# Side-chain swaps in a nanobody against an actinomycete DUF732 protein

Target, a DUF732 domain-containing protein from Actinomycetes: MRRHATTVAVLLAAGLALAGCSNSSDTADAKPSPSKTVDKKETFLTAARAAGFKSWIEKPPSDDELADFPSEWCTALNEGHSVDWLFNEGGLYPYGTDWGTKKPEAYQLLVMGVKVYCPKHEGQVKEELRATGEY

Starting nanobody (VHH): EVQLVESGGGLVQAGGSLRLSCAASGFTISDASLYWYRQAPGKEREWVAAIMRSGLINYADSVKGRFTISRDNSKNTVYLQMNSLKPEDTAVYYCNVHKLVTDSNPRYYWGQGTQVTVSS

Structure prediction before any mutation:
């Protein structure tokens, strides 16, 4: 049974997404809805930045570099690859020219990306990471 | 209708060099992630190098400093320059392209591969 857990943070759209109450609220005040693609990228980046990874203090990744990874992770998972493959034989460990992650940070980042971009794989990914003893 | 065609493989002595090419047709590579993989006999396919959509370039540890991935968007082609080749580099080399079509549904294309054989 899949439960929880310490998942990627709540979607934080800037502005007022208060139009959830439809009983007496007038929808004329609702903000334009962003596209699903924009919501996923912003959701992931917001959660990743909020994590406060020590590895990013001096040399953080750019938004574009960071956003490279979650769709690639999801593609590999859809093809049946394991987390171990992603971070080793698959070449999808999150790092770049001037920035990197430590393994615990990379695990957290992977879960954030999977939860937002391909939630059907979240259970698999968490199970594999727990088996490593480092998640 | 998408095709990836690798070329440039062959037989070379240890210490030699080869340049692999992967010509794409049916889509543009400029907004895609570009990968080289290789598969030695009896082994699983392993990643070698990538250019990600942002322009980020990464290499497997086993090839860093010896191999260089590059692309020429005007020729819609990705390259792998392989220097200081070792017998352990013997494999079929595959070009692989991930083209993001929608949010988490990329198109995923493989070439047919080109053989690289490094004799000692």
């Amino acid at each position: 049974m899949r439960r929880h857990a310490t998942t990627v943070a709540v979607l934080l759209a800037a502005g007022l997404a208060l139009a959830g109450c439809s009983n007496s609220s007038d929808t004329a005040d609702a903000k334009p809805s962003p596209s699903k693609t924009v919501d996923k990228k912003e959701t992931f980046l917001t959660a990743a930045r909020a994590a406060g990874f020590k590895s990013w203090i001096e040399k953080p990744p750019s938004d574009d570099e960071l956003a490279d990874f979650p769709s690639e992770w999801c593609t590999a998972l859809n093809e049946g690859h394991s987390v171990d493959w992603l971070f080793n034989e698959g070449g999808l460990y999150p790092y770049g020219t001037d920035w990197g992650t430590k393994k615990p940070e990379a695990y957290q980042l992977l879960v954030m990306g999977v939860k937002v971009y391909c939630p059907k794989h979240e259970g698999q990914v968490k199970e594999e990471l727990r088996a490593t003893g480092e998640y | 209708e998408v095709q990836l065609v690798e070329s440039g493989g062959g037989l070379v002595q240890a210490g030699g060099s080869l340049r692999l090419s992967c010509a794409a047709s049916g889509f543009t590579i400029s907004d895609a992630s570009l990968y080289w993989y290789r598969q030695a006999p009896g082994k699983e396919r392993e990643w070698v190098a990538a250019i990600m959509r942002s322009g980020l370039i990464n290499y497997a540890d086993s090839v860093k400093g010896r191999f260089t991935i590059s692309r020429d968007n005007s020729k819609n082609t990705v390259y792998l320059q392989m220097n200081s080749l070792k017998p352990e580099d013997t494999a079929v080399y595959y070009c692989n392209v991930h083209k993001l079509v929608t949010d988490s549904n990329p198109r995923y294309y493989w070439g047919q591969g080109t053989q690289v054989t490094v004799s000692s």

The site has an acidic helical face, including the target's D64, E65, D68, E72 and E79, beside a loop running from E89 to T97. The starting binder gathers S33, Y35, R53 and H98 around the target's E72. Its CDR2 spans helix and loop, its framework W47 meets the loop, and its CDR3 reaches the target's K40, T75 and E79.

Nothing here was tested in the laboratory; all structures and effects on binding are computed. Numbering is sequential along each chain and follows no antibody scheme. Each variant is built from and compared with the running best, initially the starting design.

## 1. L56F, S104T and P106N

In CDR2, L56 rests against the target's F69 and G96. In CDR3, S104 grazes the target's K40 and Y117, and P106 lies against T75. For this binder, the swaps are predicted to help binding, and all are carried forward.

The binder repositions, with F56 against the target's Y95 and G96, and T104 settled against K40 and Y117. N106 hydrogen-bonds to the target's E72, T75 and S71 backbone, which a proline side chain cannot do. The binder's W47 loses its backbone bond to the target's E89. No single swap can be credited.

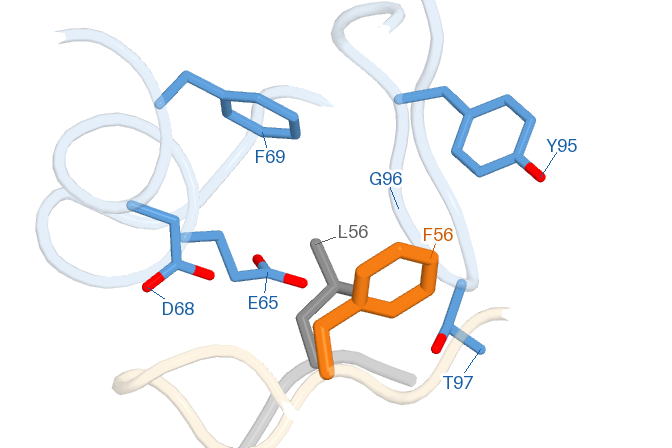
L56F near the target's F69, Y95 and G96, with the old side chain gray, the new one orange and target residues blue. Throughout, dashed lines are the polar contacts of just the one model drawn; only those that persist from model to model count as bonds in the text.

## 2. H98R

H98, in CDR3, lies against the target's E72 and hydrogen-bonds to it. Taken alone, H98R is expected to bind far less tightly than the running best.

No reliable complex emerges. Although arginine complements glutamate in charge, it may be too long for a space that suits the compact histidine ring.

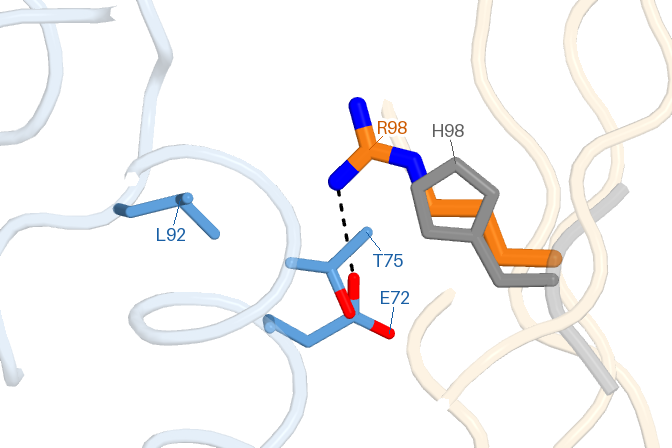
H98R beside the target's E72, T75 and L92.

## 3. S33D, F56L and N58L

S33, in CDR1, hydrogen-bonds to the target's E72. In CDR2, F56 contacts the target's Y95 and G96, while N58 touches and hydrogen-bonds to Y95. Under this variant, interaction with the target is predicted to be strongly disfavoured.

The binder cannot be placed with confidence. Aspartate could repel the target's E72, and leucine at 58 has no hydrogen-bonding side chain, but these effects are not separated.

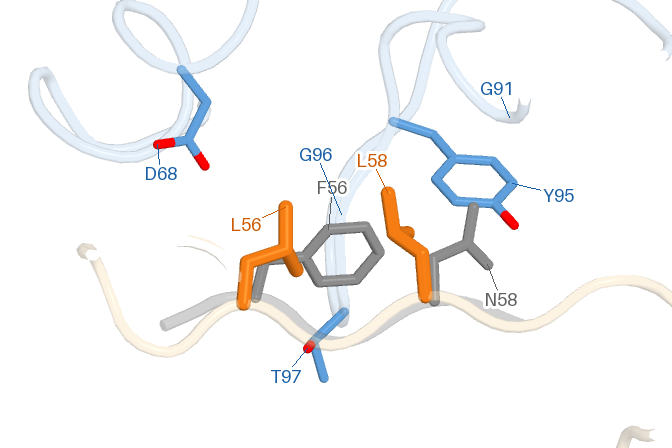
F56L and N58L overlaid on the earlier pose, near the target's D68, G91, Y95 and G96.

## 4. N58R

N58 meets the target's loop at Y95, through close contact and a hydrogen bond. The N58R variant is modelled to bind the target better and becomes the running best.

R58 lies against the target's F69 and Y95 and hydrogen-bonds to the backbone of G91, Y93 and Y95. Its long stem and guanidinium tip appear well matched to aromatic rings beside backbone carbonyls. As the binder resettles, W47 regains its bond to the target's E89 and F56 reaches E65 and D68, although M52 leaves the target's F69.

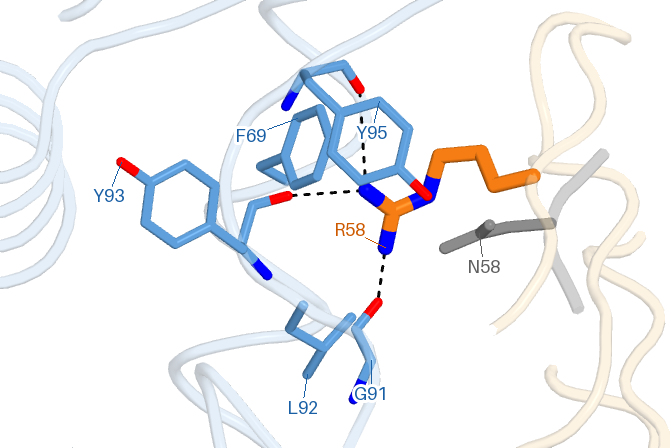
N58R among the target's F69, G91, Y93 and Y95.

## 5. R58M

R58 bridges the target's F69 and the loop backbone at G91, Y93 and Y95. For this binder, R58M is predicted to hinder binding severely.

M58 retains only contact with the target's Y95. The binder moves, and F56 loses the target's D68 and F69. Methionine is long and flexible but lacks arginine's donors, suggesting that the polar tip is important.

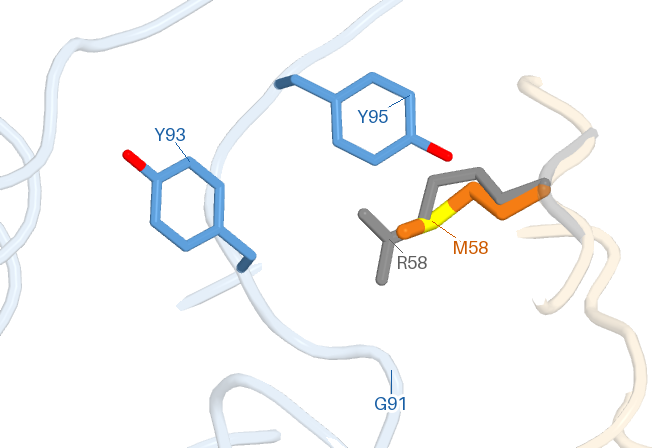
R58M near the target's G91, Y93 and Y95, with the old binder overlaid on the new pose.

## 6. N106G

N106 now hydrogen-bonds to the target's S71 and T75 and also rests against T75. By prediction, N106G may well bind as tightly as the running best, which is retained.

G106 keeps a backbone bond to the target's T75. The binder's H98 gains a hydrogen bond to T75 and its Y37 meets the target's W85, possibly compensating. The asparagine side chain seems dispensable despite its contacts.

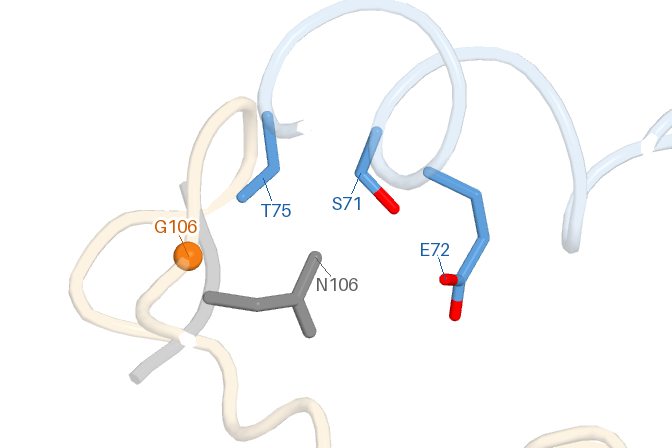
N106G beside the target's S71, E72 and T75.

## 7. M52L, R58Q and T104P

M52, in CDR2, touches the target's D68, R58 holds the target's loop, and T104 contacts K40 and Y117. With these swaps, the modelled interaction is heavily disfavoured.

No dependable binding arrangement is found. Glutamine is polar but shorter than arginine and uncharged, so it may not bridge the loop backbone. The other swaps could also contribute.

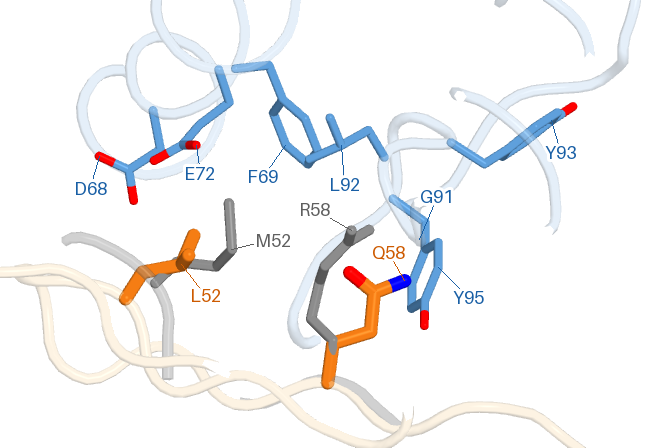
R58Q and M52L overlaid on the earlier pose, near the target's D68, F69, G91, Y93 and Y95.

## 8. F56Y, T104I and Y108W

F56 covers the target's E65, D68, F69 and G96, and T104 meets K40 and Y117. Y108, in CDR3, lies along the target's T75 and E79. This variant is predicted to bind worse and is dropped.

Y56 hydrogen-bonds to the target's G96 backbone and reaches T97, but leaves D68 and F69. W108 trades the target's E79 for A76, W85 and L92, while I104 has no lasting contact. The new contacts apparently fail to offset the losses, which include the bond from the binder's N105 to the target's T75.

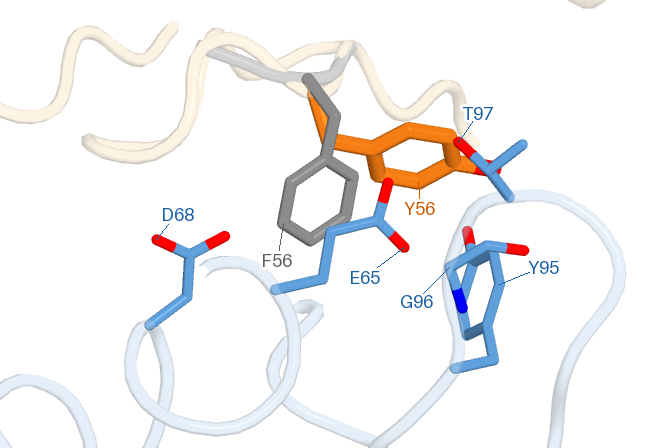
F56Y near the target's E65, D68, G96 and T97, with the old binder overlaid on the new pose.

## 9. Y35N

Y35, in CDR1, now only brushes the target's E72 and L92. For this binder, Y35N is computed to hinder binding, so tyrosine stays.

N35 makes no persistent contact. The binder's F56 slides from the target's D68 and F69 toward Y95 and T97, and its Y59 loses a backbone bond to the target's Y95. Tyrosine's bulk may support the surrounding interface, since its direct contacts explain little.

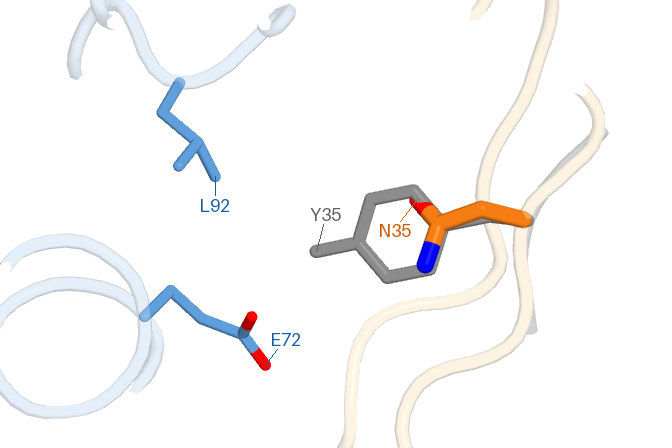
Y35N near the target's E72 and L92.

## 10. F56S, T104N and N106K

F56 spans the target's helix and G96, T104 touches the target's K40 and Y117, and N106 bonds to S71 and T75. Together, the swaps are expected to leave binding much weaker than in the running best.

S56 only skims the target's E65 and D68, and neither N104 nor K106 holds a contact. The binder's N105 also loses the target's T75. Removing the ring while loosening CDR3 plausibly weakens both regions at once.

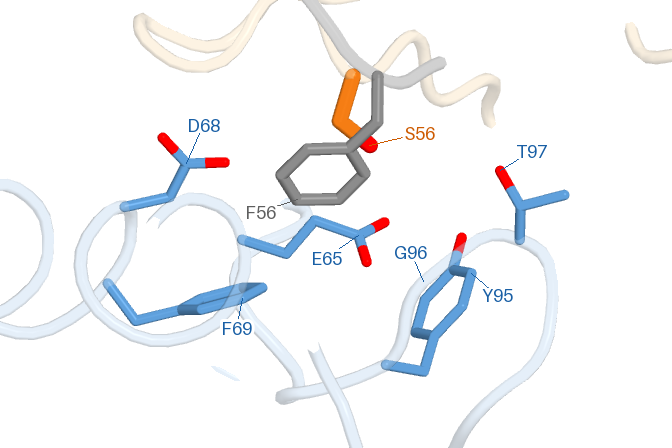
F56S near the target's E65, D68, F69 and G96.

## 11. R58V, L100F and T104F

R58 bonds to the target's loop backbone. In CDR3, L100 lightly touches the target's S71, and T104 meets K40 and Y117. Under this variant, interaction with the target is predicted to be sharply disfavoured.

The modelled placement is unreliable. Valine lacks arginine's reach and donors, a likely liability, though the phenylalanines might also crowd CDR3.

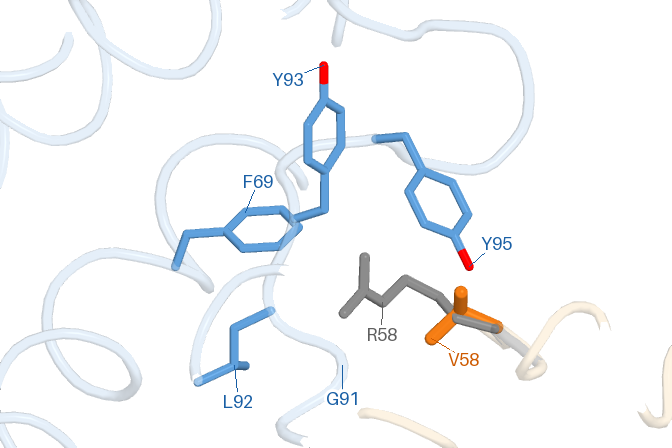
R58V overlaid on the earlier pose, near the target's F69, G91, Y93 and Y95.

## 12. Y35N, R53K and N105E

Y35 brushes the target's E72 and L92, and R53, in CDR2, now just grazes D68. N105, in CDR3, hydrogen-bonds to the target's T75. The variant is modelled to bind far worse and is discarded.

The binder reorients, with N35 and E105 out of steady contact and K53 still marginal at the target's D68. The loss exceeds that of Y35N alone, implicating one or both added swaps. Glutamate may be unwelcome near this acidic face.

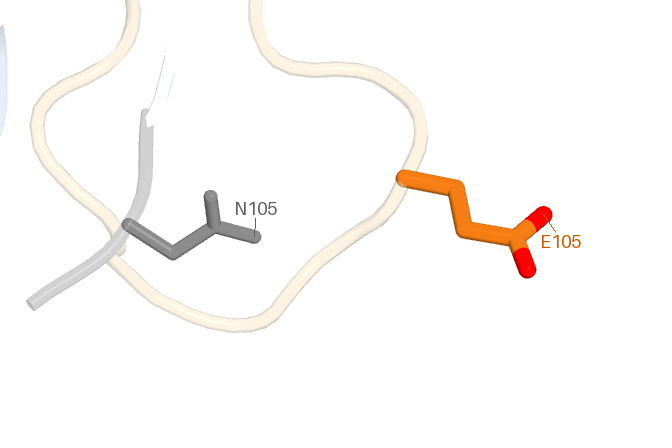
N105E with the old binder overlaid on the new pose, and no target residue close enough to draw.

## 13. H98V, L100A and T104M

H98 hydrogen-bonds to the target's E72, L100 grazes S71, and T104 rests against K40 and Y117. For this binder, the combination is predicted to hinder binding, and the running best stands.

V98 only faintly contacts the target's E72 and T75, while A100 and M104 have no stable partners. The binder's F56 also leaves the target's D68 and F69. Valine cannot replace histidine's hydrogen bond, which may explain part of the loss.

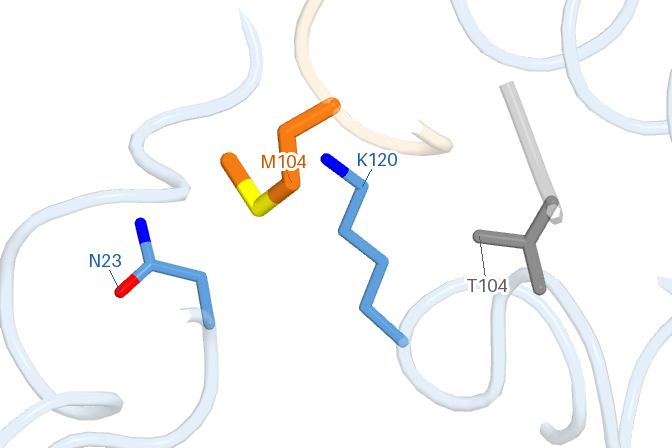
T104M with the target's N23 and K120, the old binder overlaid on the new pose.

## 14. Y35R, R58T and Y108L

Y35 sits at the edge of the target's E72 and L92, R58 engages the target's loop, and Y108 lies against T75 and E79. This variant is expected to bind far less tightly than the running best.

No trustworthy complex results. Threonine is probably too short to reproduce arginine's loop bonds, but the simultaneous removal of both tyrosines prevents assigning a cause.

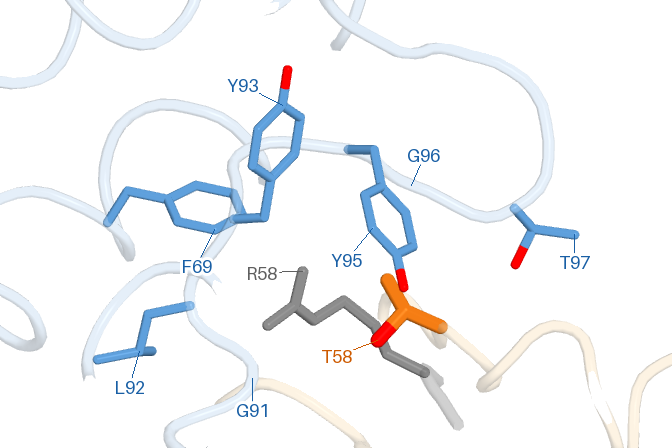
R58T near the target's F69, G91, Y93 and Y95.

## 15. Y35M

Y35 makes only light contact with the target's E72 and L92. Under Y35M, the predicted interaction is essentially unaffected, and the swap is not carried forward.

M35 still brushes the target's E72, although the binder's Y108 loses the target's E79. Set against Y35N, this suggests that position 35 needs a sizeable, largely nonpolar side chain, not necessarily a ring or hydroxyl.

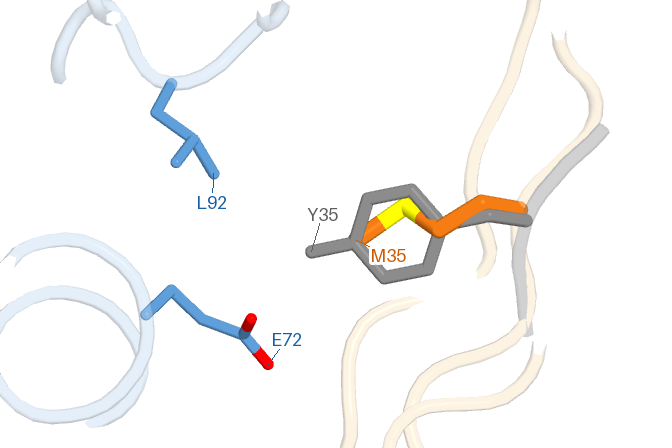
Y35M near the target's E72 and L92.

## 16. S33G, S54D and F56W

S33 hydrogen-bonds to the target's E72. In CDR2, S54 touches the target's D64 and hydrogen-bonds to D68, while F56 covers E65, D68, F69 and G96. The variant is predicted to bind much worse and is dropped.

Its position on the target is unresolved. Glycine removes a hydroxyl, aspartate brings negative charge toward the target's D64 and D68, and tryptophan may be too large. Any of these could be responsible.

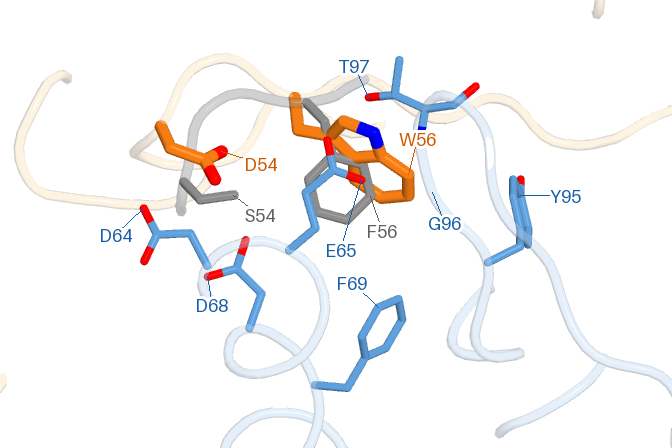
F56W and S54D overlaid on the earlier pose, near the target's D64, E65, D68, F69 and G96.

## 17. T104P

T104 sits against the target's K40 and Y117. For this binder, T104P is modelled to hinder binding, so threonine is retained.

P104 keeps no consistent contact. Farther away, the binder's F56 leaves the target's D68 and F69, and its Y59 loses the bond to the target's Y95. Isoleucine, asparagine and methionine also lost contact here in combined variants, so threonine's particular size and hydroxyl may matter, beyond any backbone restriction from proline.

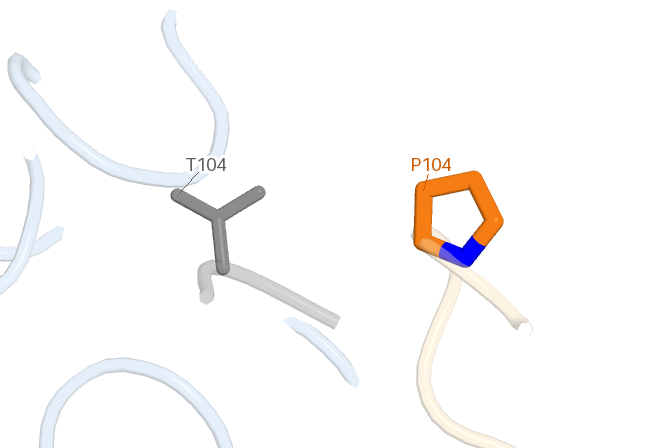
T104P with the old binder overlaid on the new pose, and no target residue within drawing range.

## 18. R53Y, R58D and N106D

R53 grazes the target's D68, R58 bonds to the target's loop backbone, and N106 bonds to S71 and T75. Together, these swaps are predicted to give far weaker binding than the running best.

No credible docked arrangement emerges. The binder loses positive charge and gains negative charge opposite an acidic surface, and aspartate cannot donate to the loop carbonyls. Both effects are plausible, but neither is isolated.

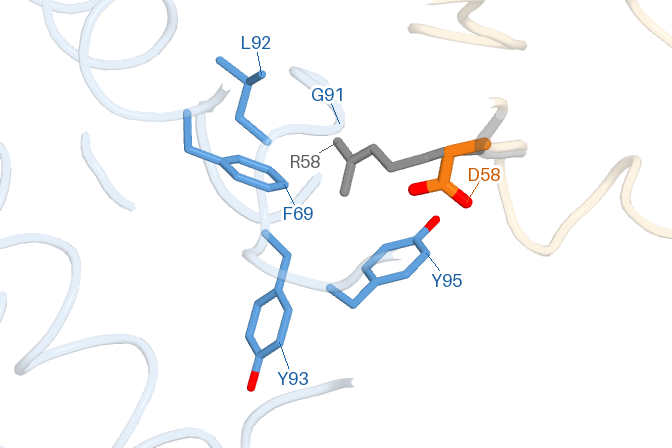
R58D overlaid on the earlier pose, near the target's F69, G91, Y93 and Y95.

## The best design and what the target favours

The best design is variant 4, which carries L56F, N58R, S104T and P106N. It is predicted to bind far better than the starting nanobody, with a confidently modelled interface.

Final sequence: EVQLVESGGGLVQAGGSLRLSCAASGFTISDASLYWYRQAPGKEREWVAAIMRSGFIRYADSVKGRFTISRDNSKNTVYLQMNSLKPEDTAVYYCNVHKLVTDTNNRYYWGQGTQVTVSS

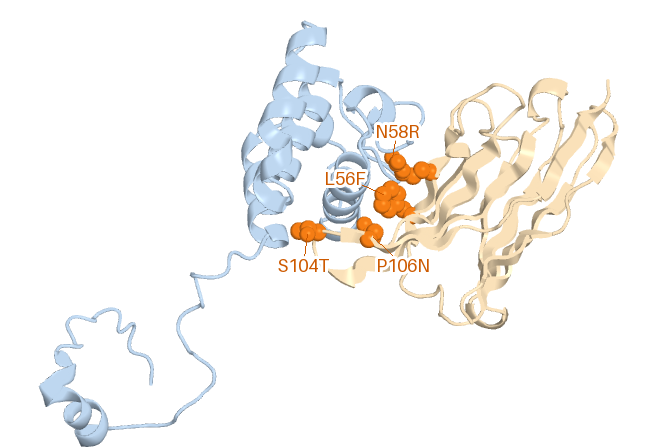
The final complex, with the target pale blue, the binder pale orange and side chains that differ from the start as orange spheres.

The predictions favour a binder that holds the target's acidic helix and neighbouring loop together. The clearest preference is arginine at binder position 58, lying against the target's F69 and Y95 and bonding to the backbone of G91, Y93 and Y95. The binder's W47 and Y59 add backbone bonds to the same loop. Phenylalanine at 56 bridges helix and loop, although it was never changed alone.

Along the helix, the favoured design uses compact hydrogen-bonding residues: S33 and H98 at the target's E72, S54 at D68, and N105 at T75. The binder's M52 and Y108 add packing. Threonine suits position 104, against the target's K40 and Y117. Position 35 accepts tyrosine or methionine, and position 106 accepts asparagine or glycine.

The predictions argue against replacing R58, lengthening H98 to arginine, shrinking Y35 to asparagine or placing proline at 104. Every variant that adds an acidic residue also fares far worse, though always alongside other swaps. Positive charge alone is no guide, since arginine is favoured at the target's loop and strongly disfavoured at position 98, beside the target's E72.